Interviewer: The target is a DUF2917 domain-containing protein from Roseateles, possibly a single domain of it: MDSTITRTEITALPGSQRQQLELPASAASQLLKLRPGQRLLVQVSQGCLWLTRDGHLDDIFLPRGAQLQLQQAGNYRLGAFGPADAAVITSAL

The starting binder is a nanobody, numbered sequentially along its chain: QVQLVESGGGLVQAGGSLRLSCAASGFIGNRYVTWWYRQAPGKEREWVAAIDVPNGTTWYADSVKGRFTISRDNAKNTVYLQMNSLKPEDTAVYYCNVTIIRGKFKQENYWGQGTQVTVSA

Where do they meet?

Designer: On target strands bearing C48, W50, T52, F61 and P63, and a loop through F81, G82 and P83. Every structure and binding outcome here is computed from a model, not measured.

Interviewer: What do the binder replacements W35M and Q107W do?

Designer: Predicted affinity falls steeply. W35, in CDR1, lies against target C48 and F81 through P83, while Q107, in CDR3, hydrogen-bonds to the target's G82 backbone. The variant has no reliable pose, and the blame can't be divided.

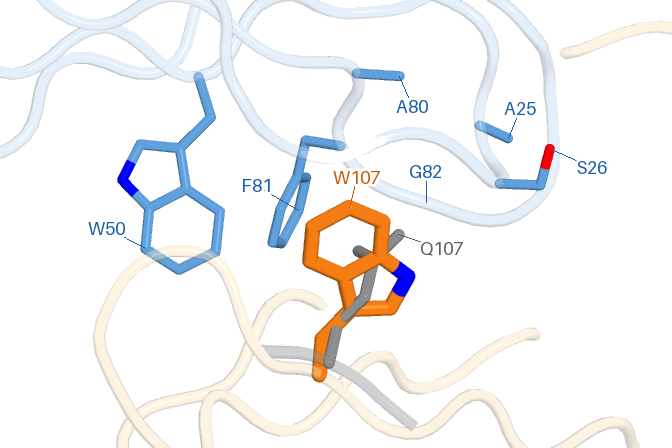
Q107W near target W50, F81 and G82, with the old side chain gray, the new one orange and target residues blue. Only one of the repeated predictions is pictured each time, with dashes for its possible hydrogen bonds; only those that persist from model to model count as bonds in the text.

Interviewer: And F105S with K106S, in CDR3?

Designer: The calculation disfavors them. F105 nestles among target S29, W50, T52 and R77 through G79, whereas K106 only grazes target W50. The new pose is uncertain, but serine probably leaves the ring's space unfilled.

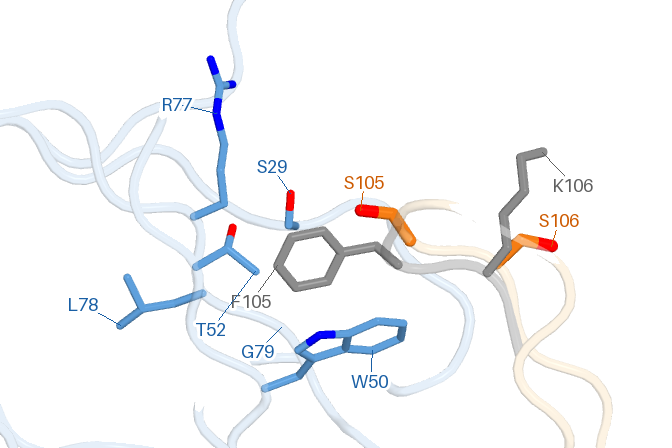
F105S and K106S near target W50, T52 and R77.

Interviewer: What about W35V alone?

Designer: A predicted loss. Valine keeps no lasting contact with the target, apparently being too short to replace tryptophan's broad face against the F81 loop.

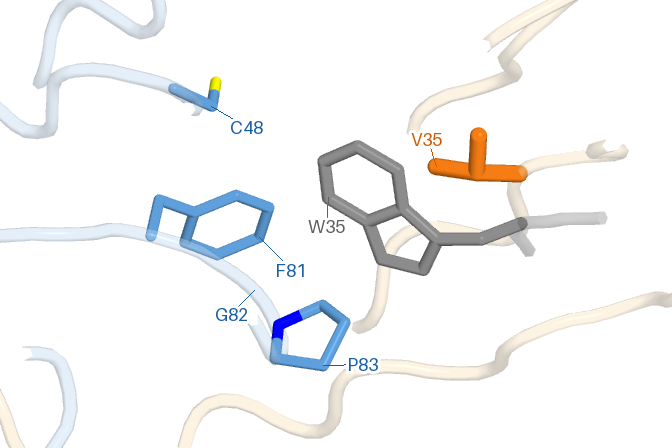
W35V near target C48, F81, G82 and P83.

Interviewer: How do N97R and G103S fare?

Designer: They are strongly disfavored by the calculation. In CDR3, N97 touches target P83 and G103 brushes target W50. Arginine might crowd the proline, or serine might restrict the loop, but no dependable pose emerges to tell us.

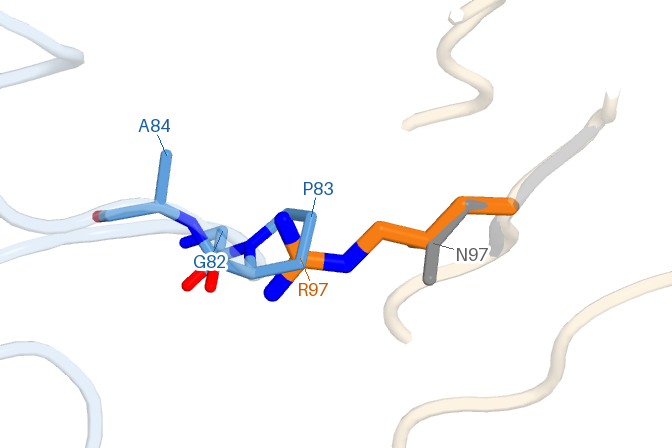
N97R, laid onto the earlier design's pose, near target G82, P83 and A84.

Interviewer: And D52F, in CDR2?

Designer: Predicted affinity rises. The aspartate has no stable target contact, while phenylalanine reaches target F61, plausibly because an aromatic ring suits that nonpolar neighbor. This becomes the best design so far.

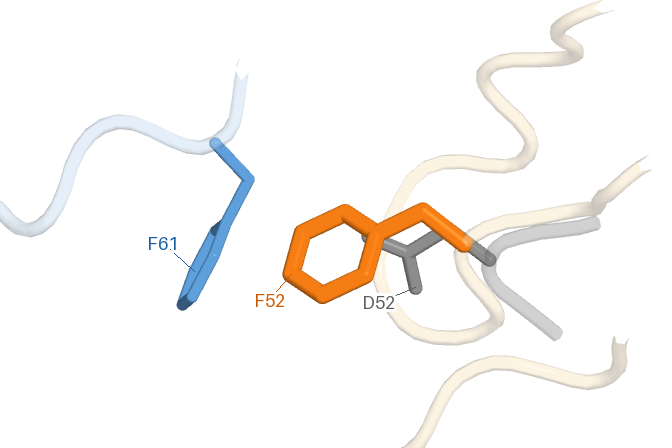
D52F near target F61.

Interviewer: Building on that, what about F105K with Q107V?

Designer: A large predicted loss, with no trustworthy pose. Lysine lacks the flat ring that rests against target W50, and valine's side chain cannot hydrogen-bond to target G82. Either could matter.

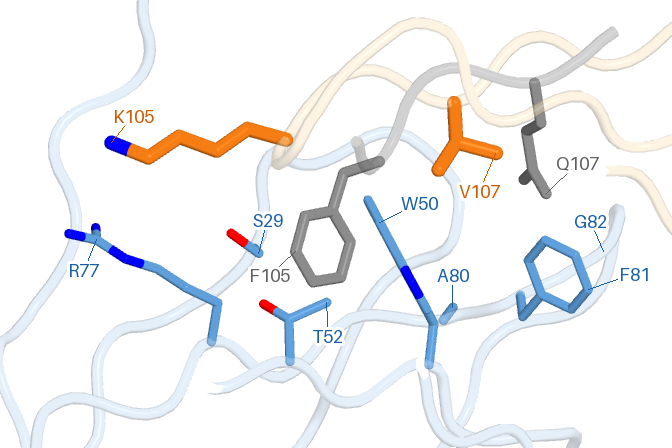
F105K and Q107V near target W50, T52, F81 and G82.

Interviewer: What happens with I101L and G103Y, in CDR3?

Designer: Predicted affinity drops sharply. Leucine keeps isoleucine's contacts with target W50 and F81 but misses F61, and tyrosine finds no steady partner. Binder K104 also loses a salt bridge to target D59, and F105 slips off target L78 and G79, suggesting the loop shifts.

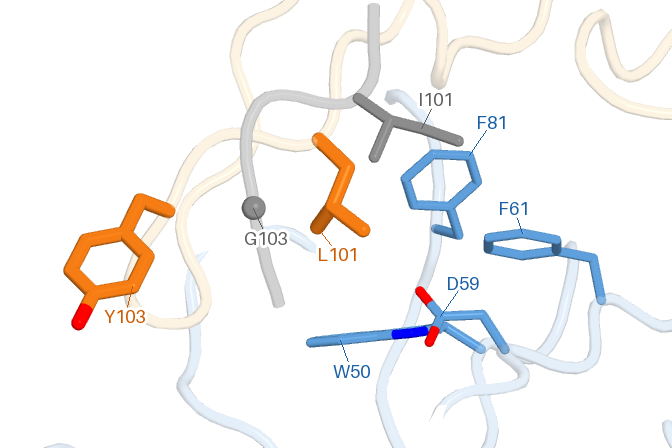
I101L and G103Y near target W50, D59, F61 and F81.

Interviewer: And I101W with Q107T?

Designer: The calculation heavily disfavors them, and the pose is unresolved. Tryptophan may be too bulky where isoleucine fits among the target's rings, and threonine may be too short to reach the target's G82 backbone.

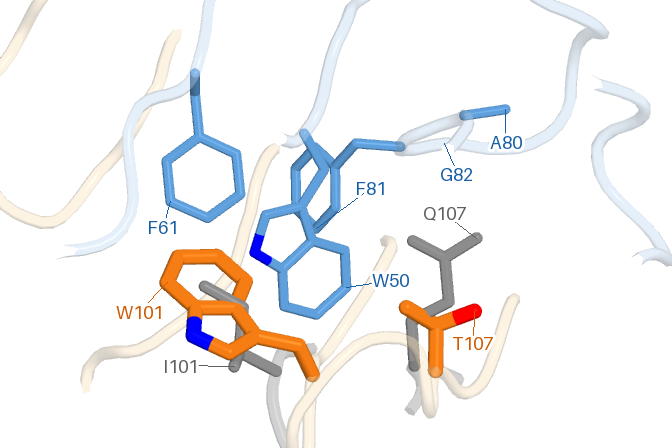
I101W and Q107T near target W50, F61, F81 and G82.

Interviewer: Suppose F105K comes with Q107E?

Designer: Predicted affinity falls a long way, with no credible pose. The ring at 105 goes, and glutamate, though shaped like glutamine, lacks the amide that can donate a hydrogen bond. Their effects can't be separated.

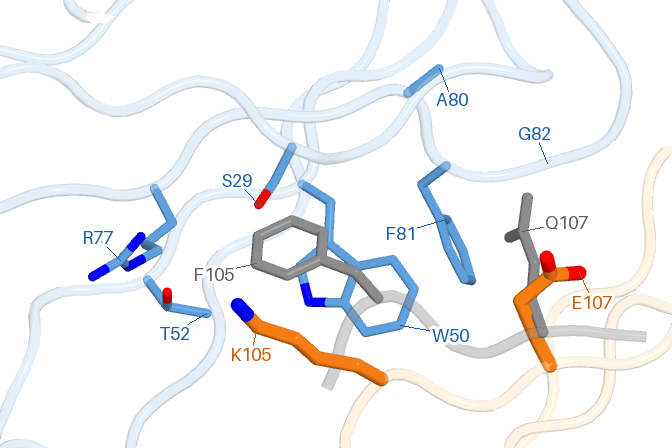
F105K and Q107E, laid onto the earlier design's pose, near target W50, T52, F81 and G82.

Interviewer: What about F105H with K106E?

Designer: A predicted gain, and both carry forward. Histidine keeps phenylalanine's contacts except target G79, and adds hydrogen bonds to target T52 and the R77 backbone. E106, like lysine, only skims target W50. Binder Q107 gains a hydrogen bond to the target's A80 backbone but lies less closely against G82, and binder W59 leaves target F61. A polar ring seems to suit this partly polar spot, though neither replacement is isolated.

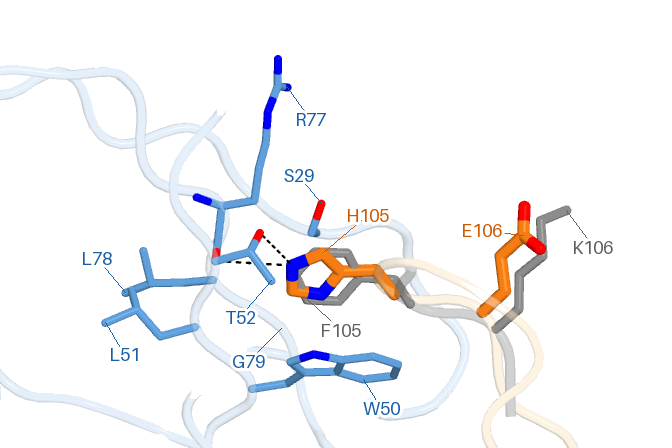
F105H and K106E near target W50, T52 and R77.

Interviewer: And N30D, in CDR1?

Designer: Predicted affinity is about unchanged, so it isn't kept. Neither side chain engages the target, although binder W59 regains target F61.

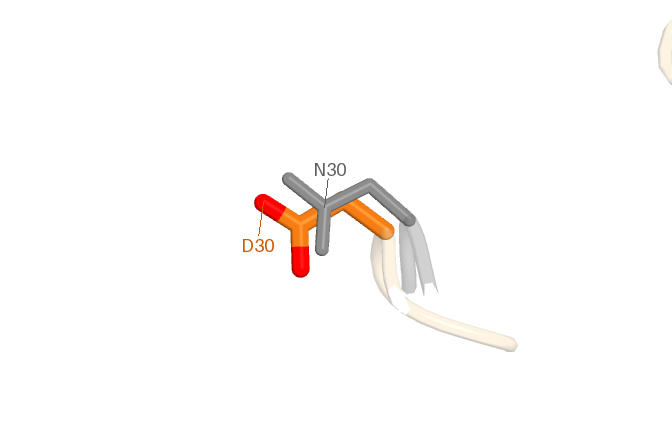
N30D, with no target residue close enough to draw.

Interviewer: What does I28L do, also in CDR1?

Designer: The calculation is essentially indifferent, and the best design so far stands. Neither residue holds a target contact. Binder W47 meets target P63 and Q107 settles against target G82, without evident benefit.

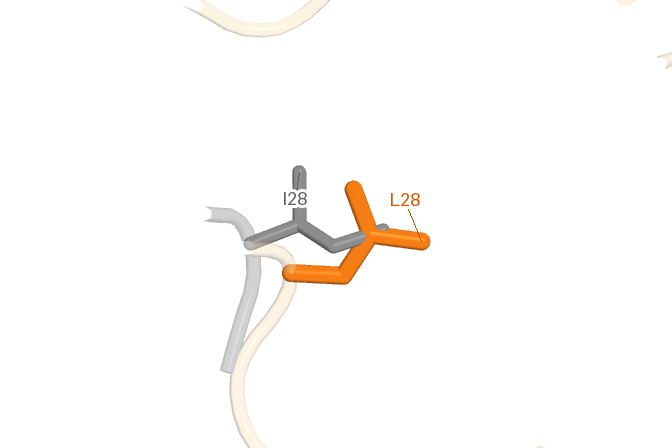
I28L, with no target residue close enough to draw.

Interviewer: And I28L together with P54K, in CDR2?

Designer: The pair is favored by the calculation, and both stay. Neither position makes steady target contact before or after. Binder W47 gains target P63 and W59 gains target C48 and F61, while Q107 loses its bond to target A80. Since I28L alone is neutral, P54K probably matters, perhaps by letting CDR2 relax, but direct contacts don't explain it.

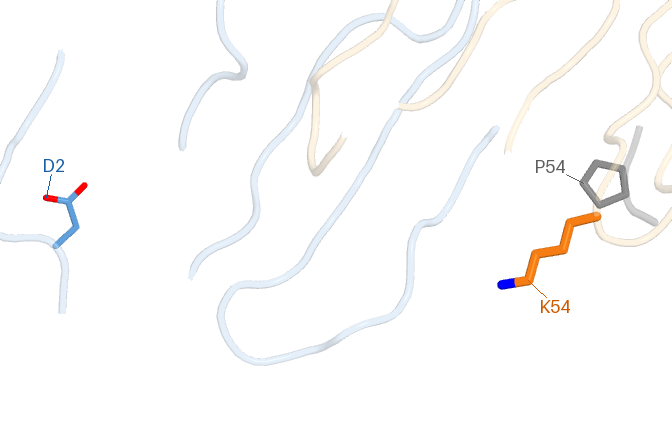
P54K near target D2.

Interviewer: How about W35F with W59Y?

Designer: A large predicted loss. F35 keeps the target's F81 loop but loses C48. In CDR2, W59 spans target C48, F61, L62 and P63, whereas tyrosine reaches only P63. Binder R31 also loses a salt bridge to target D59. The smaller rings seem to cover too little surface.

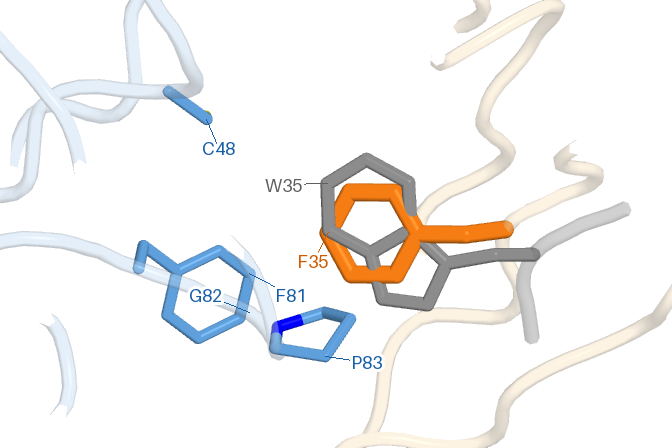
W35F near target C48, F81, G82 and P83.

Interviewer: And Q107F alone?

Designer: Predicted affinity plunges. Phenylalanine still touches target W50 but loses G82, hydrogen bond included. Binder F52 also leaves target F81, and W59 leaves target C48 and L62. This step suggests glutamine's amide helps position the wider interface.

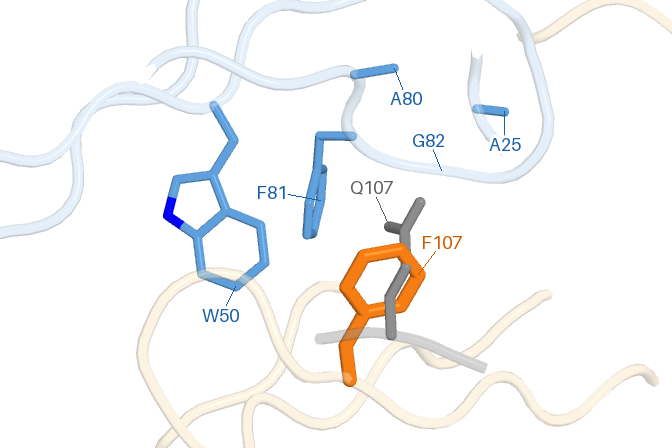
Q107F near target W50, F81 and G82.

Interviewer: What about N109D, in CDR3?

Designer: It is disfavored by the calculation. Asparagine rests against target P83, but aspartate hardly reaches it, and binder W59 loses target C48 and L62. A charge may be unwelcome beside the nonpolar proline.

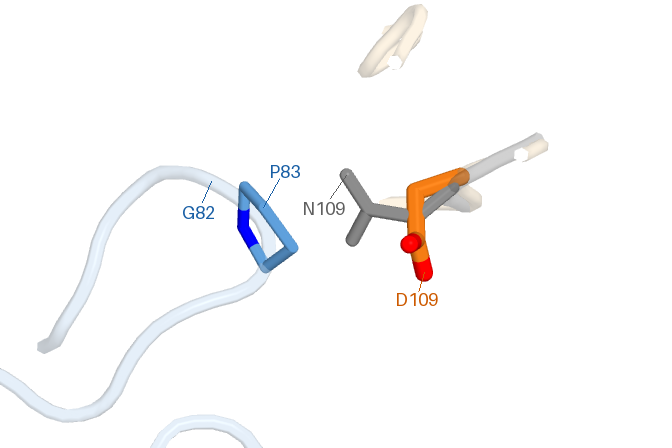
N109D near target G82 and P83.

Interviewer: And R31K with F52L?

Designer: Predicted affinity falls. In CDR1, lysine drops arginine's salt bridge to target D59, while leucine loses phenylalanine's contacts with target F61 and F81. Binder W59 also loses target C48, F61 and L62, though Q107 gains target F81. Both replacements may contribute.

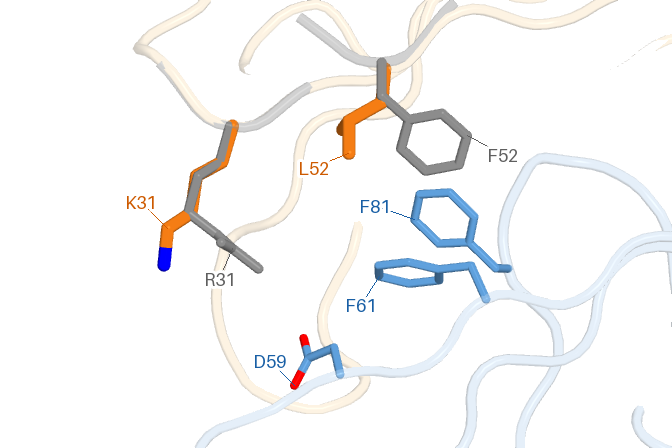
R31K and F52L near target D59, F61 and F81.

Interviewer: Which design comes out best overall?

Designer: The one carrying I28L, D52F, P54K, F105H and K106E. Its predicted binding is far better than the start's, with a confidently modelled interface: QVQLVESGGGLVQAGGSLRLSCAASGFLGNRYVTWWYRQAPGKEREWVAAIFVKNGTTWYADSVKGRFTISRDNAKNTVYLQMNSLKPEDTAVYYCNVTIIRGKHEQENYWGQGTQVTVSA

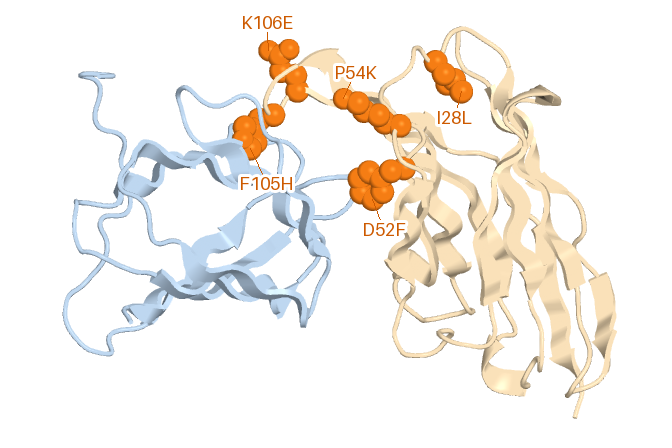
The whole final complex, target pale blue and binder pale orange, with side chains that differ from the start as orange spheres.

Interviewer: So what does this target want from a binder?

Designer: The predictions favor broad rings over its nonpolar surface: binder W35 against the target's F81 loop, F52 against target F61 and F81, and W59 along target F61 to P63, with binder I101 fitted beside target W50 and F81.

They also favor well-placed polar groups: a ring that can hydrogen-bond at binder 105, glutamine at 107 for the target's G82 backbone, and neutral asparagine at 109 beside target P83. Binder R31 pairs with target D59, and lysine at binder 54 may help indirectly.

They argue against shrinking the aromatics or replacing Q107, and, on evidence from paired replacements only, against serine or lysine at binder 105, other shapes at 101, and extra bulk at 97 or 103.